User: The target is a DUF1876 domain-containing protein from Catenulispora: MQHVREWPIRLYFFEEDGQTQARVWLKPGATALEAVGEALCEPTDFDVPEIGDEVAAGRALVALGTKLLRSGEADVADLRGAPVHIDP

The starting antibody Fv, numbered sequentially along each chain, is: VH: QVQLQESGPGLVKPSETLSVTCTVSGGSIEEDYHIWGWIRQPPGKGLEWIGSIFQSGLFSYNPSLKSRVTISVDTSKNQFSLKLSSVTAADTAVYYCARIDLERDDGGGRLRETWKIHWGQGTLVTVSS VL: DIQMTQSPSTLSASVGDSVTITCRASQSLRGSRAWYQQKPGKAPKLLIYKTTTRASGVPSRFSGSGSGTEFTLTISSLQPDDFATYYCQQRRFHIITFGQGTKLEIK

Predicted structure:
Amino acid sequence: MQHVREWPIRLYFFEEDGQTQARVWLKPGATALEAVGEALCEPTDFDVPEIGDEVAAGRALVALGTKLLRSGEADVADLRGAPVHIDP
Amino acid sequence: QVQLQESGPGLVKPSETLSVTCTVSGGSIEEDYHIWGWIRQPPGKGLEWIGSIFQSGLFSYNPSLKSRVTISVDTSKNQFSLKLSSVTAADTAVYYCARIDLERDDGGGRLRETWKIHWGQGTLVTVSS
Amino acid sequence: DIQMTQSPSTLSASVGDSVTITCRASQSLRGSRAWYQQKPGKAPKLLIYKTTTRASGVPSRFSGSGSGTEFTLTISSLQPDDFATYYCQQRRFHIITFGQGTKLEIK
């Protein structure tokens, strides 16, 4: 028998004045995790919204991944009574 | 139409935790595309944003209050609440809850905040011995 | 942190006058700019959003303008109902900053 688990991830893009903030939200159980990534235009940058979305989302997802690893480290440490570190 | 109603303790002693609850009617707090927030006004003074929440997650806080503020949601009661710890007389204010609506961009799925802030009626909380 | 400074803090005027209230931000204004009217014991009422757009039901004697670090509310031909306190607001993403208020009093 094969077991499949799903975690819904929601990624929201907020846009103001050519700048993009991506927010990612994940609730794998009772505890929700969220992270933010931003794409800030410099005065000389091209203002292409799709590029801003990719950069902001990438930053948000990396931050979320880091939070998941730190949560896993905390959970393992609690079970084993000693600190652990989990690399990507 | 959505309606917001605050309920609070009226009086809180210094160093204790101030707690105010916003009850939502005419809409659901579980609906997508809304930001739920708290704003206060000390008597005779200006408006001060406290913080907001989106999708039951913490969204943003006023930096000057960040260490003392907790915003939470109770979906079963259609409510969200503010807790402000370690209060002093400076925290005496009318507390307003608010809803900010979001619009989804048709072509891109991006969210933009509208300018429609739905304000509650306000509840005075006094911090005094 | 963006600081918002309104001027003047108190403004005395007569019915029929025109007045201007100015809000200045400590940094360039990115994001939406708005004006609110508040009467004692009531929640603020939105007057102007997106710098220049009147909210539904707001009389045309209320107008907004501005760019850069400054924006203004102008009230032409003051009516008795216009004597209240006015607040500017800036919102950037989900951070809301209010000015300290301008009390408009009858002369």

Expert: Every structure and effect on binding here comes from computation, not experiment.

User: How does a mutant with L to H at VH position 58 and R to V at VH position 110 alter recognition of the target?

Expert: Predicted recognition worsens, so the parent sequence stays. VH L58 only grazes target R23 and E34, whereas VH R110 rests against target P49 and forms a salt bridge with target D53. Losing that charge pair may hurt, but the mutant cannot be placed reliably, and neither edit is isolated.

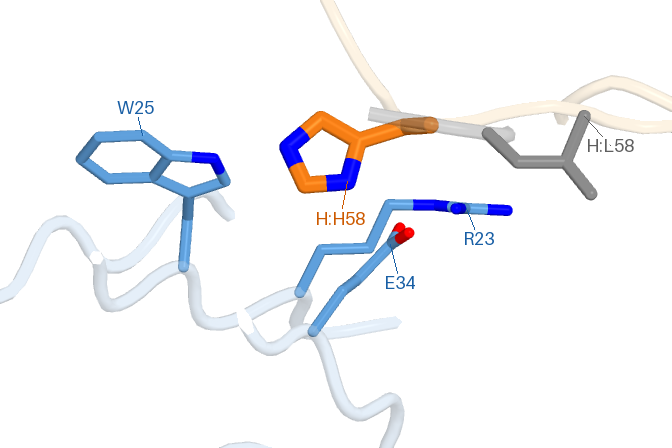
L to H at VH position 58 is shown near target R23, W25 and E34, with the old side chain gray, the new one orange and target residues blue. These views use one predicted model apiece and draw its polar contacts as dashes; only those that persist from model to model count as bonds in the text.

User: Is L to V at VH position 102 an upgrade over the parent sequence?

Expert: No, it is predicted to be a sideways move and is not kept. Leucine touches target F14, while the shorter valine makes no lasting contact. The backbone of VH F59 gains a hydrogen bond to target E34, possibly offsetting the loss.

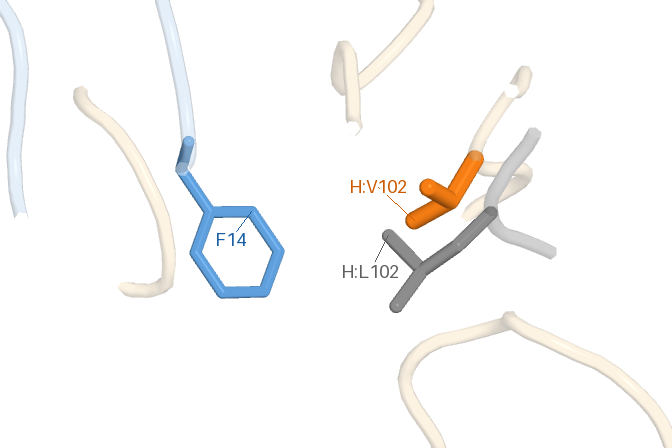
L to V at VH position 102 is shown with target F14.

User: What happens to affinity with D to S at VH position 105?

Expert: Predicted affinity rises, and this mutant becomes the parent sequence. Aspartate has no stable contact and serine only brushes target E15, so direct contacts explain little. Removing a negative charge near that glutamate may ease repulsion.

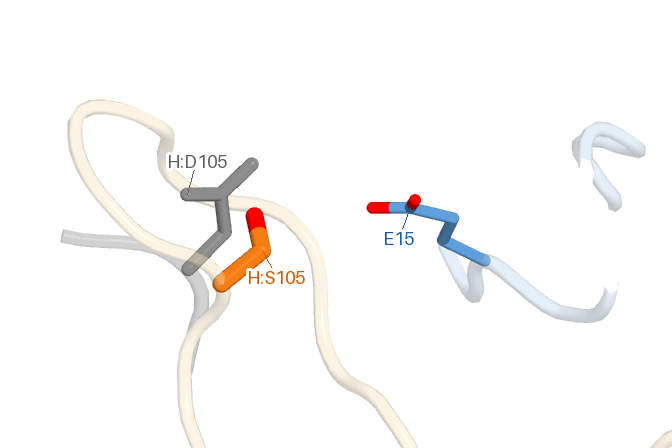
D to S at VH position 105 is shown near target E15, with the old binder laid onto the new pose.

User: Should R to N at VL position 91 go into affinity maturation?

Expert: No, it is predicted to undermine binding severely. Arginine only skims target E16, and the asparagine mutant has no trustworthy placement. The positive charge might complement this acidic patch, or arginine might support its own loop, but so faint a contact does not explain so large a loss.

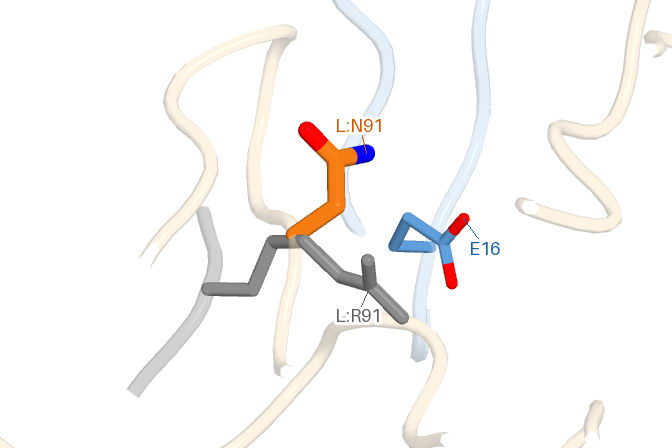
R to N at VL position 91 is shown with target E16.

User: Estimate whether R to H at VL position 92 improves, impairs or maintains binding.

Expert: It is expected to maintain binding, and the parent sequence stays. Arginine makes a hydrogen bond to target Q19 and a salt bridge with target E38. Histidine instead hydrogen-bonds to that glutamate, while VL R30 gains contact with target D17. The new contacts apparently make up for the old.

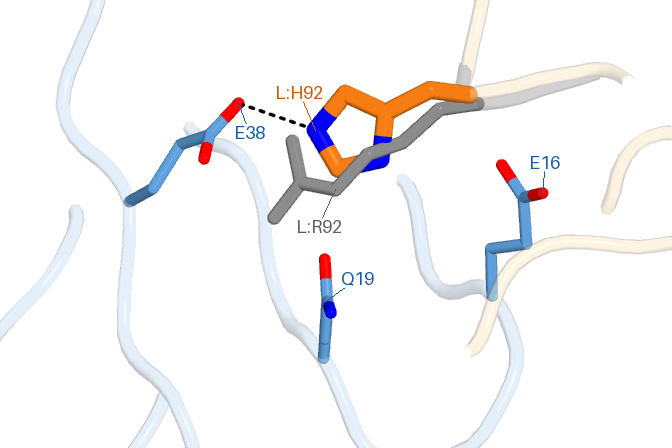
R to H at VL position 92 is shown with target E16, Q19 and E38.

User: Which direction does affinity move with G to M at VH position 57?

Expert: Sharply upward in the prediction, and the edit is carried forward. Glycine, in CDR-H2, hardly reaches target W25 and E34, whereas methionine lies against target R10, Y12 and W25. Its flexible, nonpolar side chain probably covers an aromatic strand surface that glycine leaves bare. VH L58 also gains packing with target F14, although VH Q55 loses its packing with target Y12, as does VH R110 with target P49.

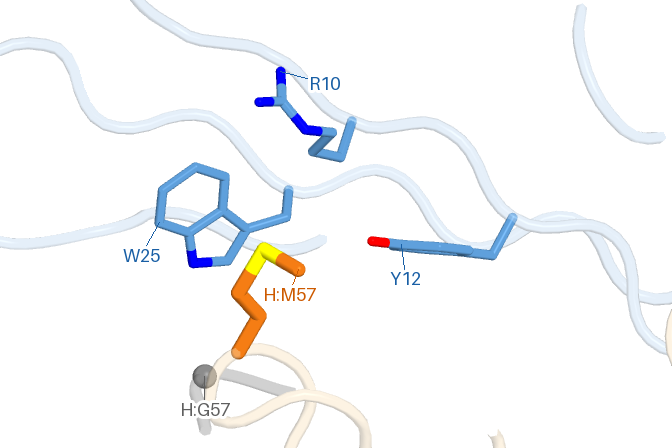
G to M at VH position 57 is shown with target R10, Y12 and W25.

User: How does L to F at VH position 58 alter recognition?

Expert: Predicted recognition is essentially unchanged, so leucine stays. Both side chains contact target Y12, R23, W25 and E34, with phenylalanine trading target F14 for V24. Contacts appear elsewhere, including VH Y33 against target Y12, but VH F59 loses its backbone hydrogen bonds to target R23 and E34, and VH S60 its bond to target R23. The gains and losses seem to cancel.

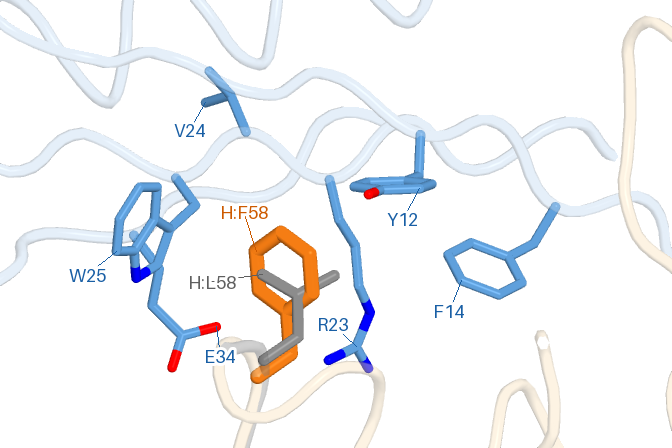
L to F at VH position 58 is shown with target Y12, F14, R23, V24, W25 and E34.

User: Is F to H at VH position 59, together with G to R at VH position 107, an upgrade?

Expert: Yes, it is a predicted upgrade, and both edits join the parent sequence. Histidine preserves the backbone hydrogen bonds to target R23 and E34 and adds a side-chain bond to the latter, which phenylalanine cannot make. Where glycine has no stable contact, VH R107 meets target P49 and forms a salt bridge with target E50. Both give an acidic residue a partner, so either could be responsible.

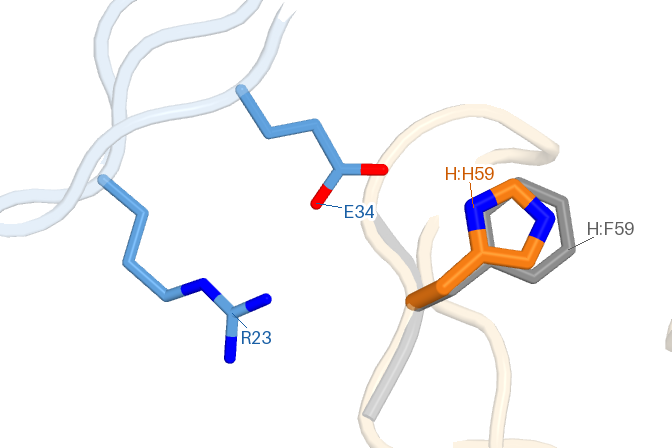
F to H at VH position 59 is shown with target R23 and E34.

User: What happens to affinity with L to Y at VH position 58 and S to H at VH position 105?

Expert: Computed affinity falls steeply, and neither edit is kept. Leucine sits against target Y12, F14, R23 and E34, while tyrosine touches and hydrogen-bonds to target R23 alone. Neighbouring VH H59 loses its bonds to target R23 and E34. VH position 105 merely grazes target E15 either way, so disruption around the tyrosine seems the likelier cause, though the edits are not separated.

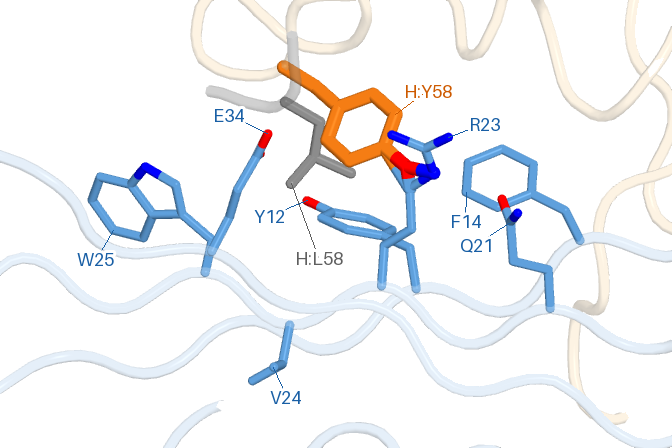
L to Y at VH position 58 is shown with target residues including Y12, F14, R23 and E34.

User: Should L to W at VH position 58 and R to H at VH position 112 go into affinity maturation?

Expert: No, together they greatly weaken modelled binding. Tryptophan reaches target V24 and W25 but gives up target F14, and VH H59 loses its backbone bond to target R23. VH H112 still touches target E15, but without arginine's salt bridge. Phenylalanine is tolerated at VH position 58 with the same packing partners as tryptophan, which hints that the lost charge matters, though extra bulk may contribute.

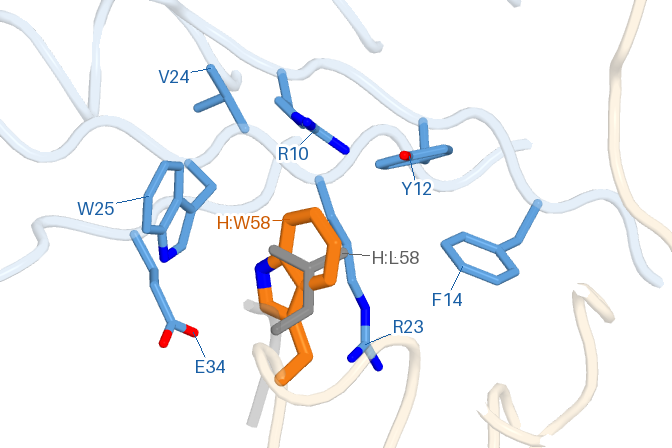
L to W at VH position 58 is shown with target residues including F14, R23, V24 and W25.

User: Does S to N at VL position 32 improve, impair or maintain binding?

Expert: It likely maintains binding, according to the prediction, and serine stays. Serine hydrogen-bonds to target E16, whereas asparagine only brushes it. That bond seems to add little, perhaps because water can replace it.

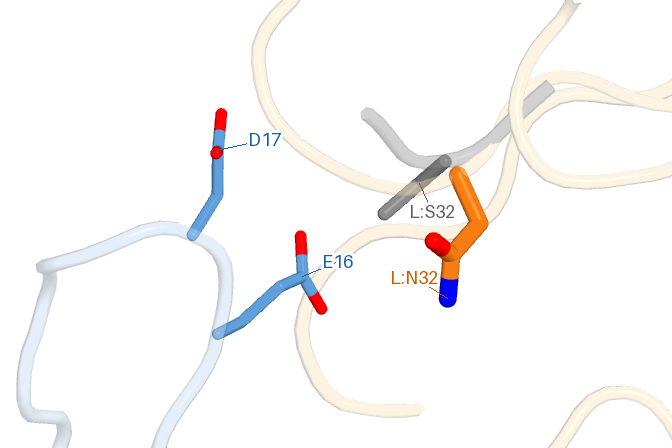
S to N at VL position 32 is shown with target E16 and D17.

User: Which way does affinity move with G to T at VH position 108 and H to F at VL position 94?

Expert: Predicted affinity moves upward, and both edits are carried forward. Unlike glycine, which has no lasting contact, threonine hydrogen-bonds to target E15 and leans on target P49. At VL position 94 both rings touch target F14, but the less polar phenylalanine may suit it better. VH R110 also gains contacts with target F14, T20 and the P49 backbone, while VH R107 loosens from that proline. Neither edit can take sole credit.

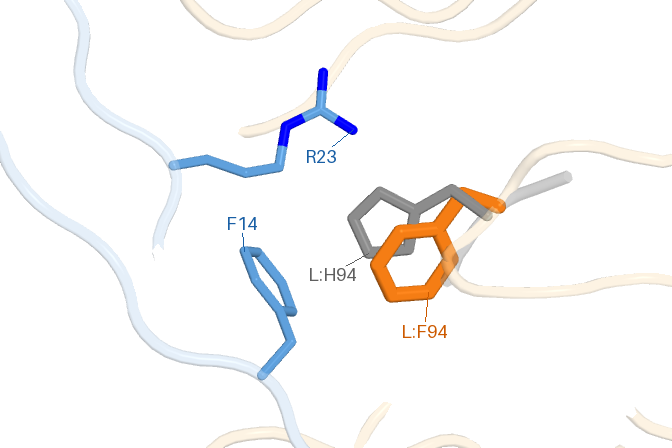
H to F at VL position 94 is shown with target F14 and R23.

User: How do R to W at VH position 107 and R to S at VH position 110 alter recognition?

Expert: Predicted recognition worsens dramatically, so both arginines stay. VH R107 only skims target P49, and tryptophan finds no stable partner. VH R110, however, lies along target F13, F14, E15, T20 and P49, with salt bridges to target E15 and D53. Serine reaches only target E15, through packing and a hydrogen bond. Losing this network probably dominates, although both edits remove positive charge near an acidic surface.

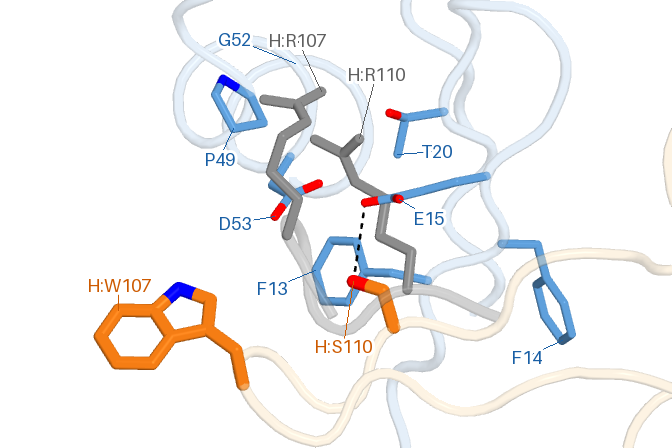
R to S at VH position 110 and R to W at VH position 107 are shown with target residues including E15, T20, P49 and D53.

User: Is F to T at VH position 54 an upgrade?

Expert: No, it is a predicted downgrade and is left out. Phenylalanine spans target Y12 and F14, while threonine holds neither. VH S56 picks up target Y12, but VH Q55 and M57 lose it, and the methionine also loses target R10. The ring may therefore help seat its neighbours as well as supplying its own packing.

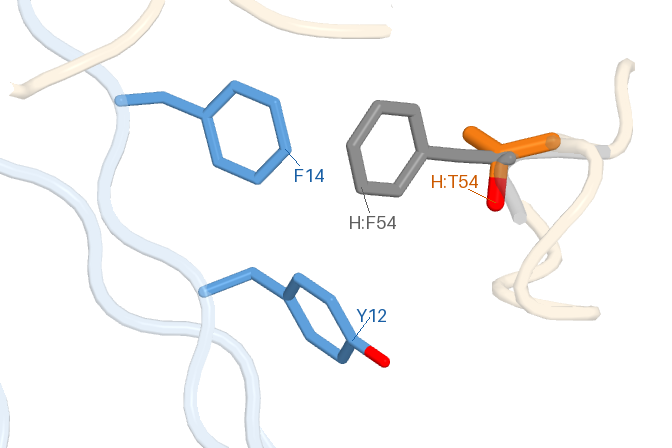
F to T at VH position 54 is shown with target Y12 and F14.

User: What happens to affinity with L to V at VH position 111?

Expert: Modelled affinity falls, so leucine remains. Both residues pair backbone to backbone with target F13 and E15 and touch target F14, so their own contacts do not explain the drop. Valine branches closer to the backbone and may shift the fit: VH T108 and S60 lose hydrogen bonds to target E15 and R23, respectively, and VH Q55 slips off target Y12.

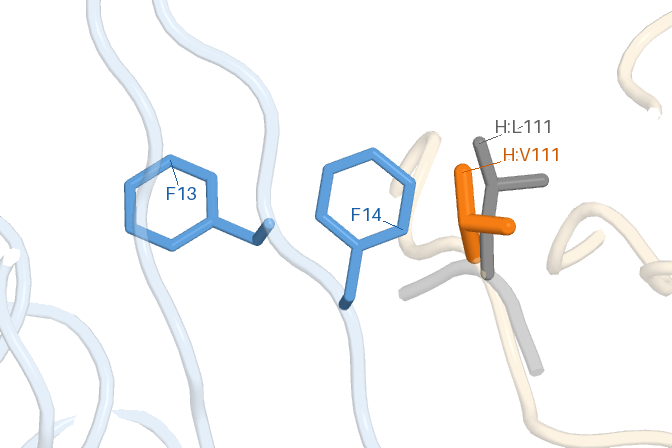
L to V at VH position 111 is shown with target F13 and F14.

User: Should F to H at VH position 54 go into affinity maturation?

Expert: No, it is expected to undermine binding. Histidine retains the contact with target Y12 but not target F14, and VH L58 loses its packing with target E34. A smaller, more polar ring apparently covers this aromatic pair less well.

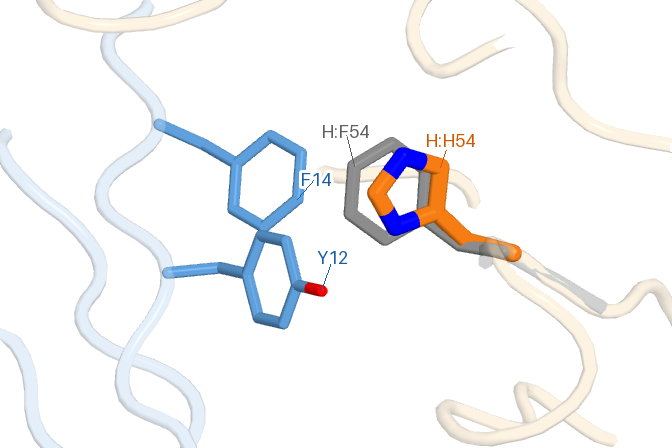
F to H at VH position 54 is shown with target Y12 and F14.

User: Estimate the effect on binding of F to W at VH position 54 with F to Q at VL position 93.

Expert: The pair is predicted to impair binding and is not adopted. Tryptophan still contacts target Y12 and F14. VL F93 lies across target F14, E15, E16, Q19 and Q21, with a backbone hydrogen bond to target E16, and glutamine exchanges all this for packing and a hydrogen bond with target E38. VL R92 also loses its bond to target Q19. The VL edit looks more costly, though tryptophan's effect alone is unknown.

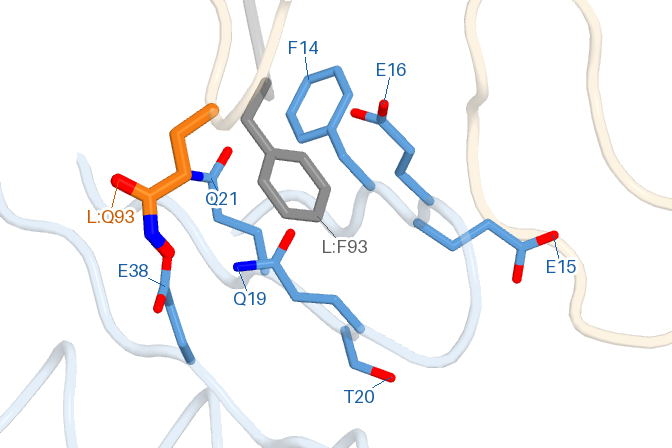
F to Q at VL position 93 is shown with target residues including F14, E16, Q19 and E38.

User: Which design comes out best overall?

Expert: The current parent sequence does: VH: QVQLQESGPGLVKPSETLSVTCTVSGGSIEEDYHIWGWIRQPPGKGLEWIGSIFQSMLHSYNPSLKSRVTISVDTSKNQFSLKLSSVTAADTAVYYCARIDLERSDRTGRLRETWKIHWGQGTLVTVSS VL: DIQMTQSPSTLSASVGDSVTITCRASQSLRGSRAWYQQKPGKAPKLLIYKTTTRASGVPSRFSGSGSGTEFTLTISSLQPDDFATYYCQQRRFFIITFGQGTKLEIK

In VH it carries G to M at position 57, F to H at position 59, D to S at position 105, G to R at position 107 and G to T at position 108. In VL it carries H to F at position 94. Its predicted binding is far better than the starting design's, and its interface is modelled with confidence.

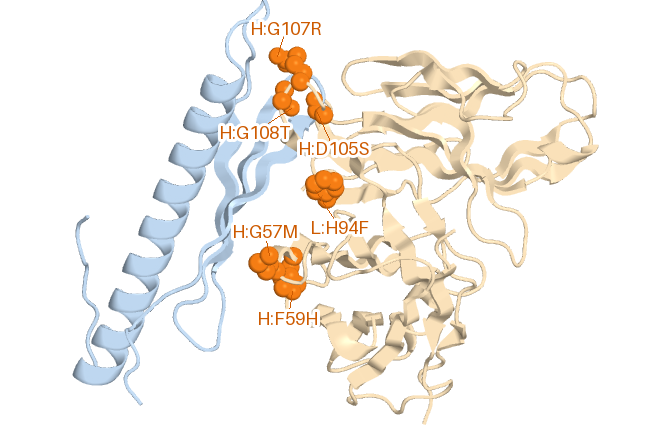
The whole final complex is shown with the target pale blue, the binder pale orange and side chains that differ from the start as orange spheres.

User: What does this target want from a binder?

Expert: The predictions favor nonpolar cover over target Y12, F14 and W25, supplied by VH F54, M57, L58 and L111 and by VL F93 and F94. Methionine at VH position 57 gives the clearest single gain.

Around that patch they favor positive charges and hydrogen-bond donors facing acidic residues: VH R110 for target E15 and D53, VH T108 and R112 for target E15, and VH H59 for target E34. Backbone hydrogen bonds from VH H59 and L111 appear to anchor the loops to the target's strands. Serine is preferred to aspartate at VH position 105, while VH position 102 and VL positions 32 and 92 tolerate the replacements tried.

The predictions argue against smaller polar residues at VH position 54, valine at VH position 111 and asparagine in place of VL R91. Less certainly, since the evidence comes from paired edits, they discourage giving up VH R110, VH R112 or VL F93, or putting histidine, tyrosine or tryptophan at VH position 58.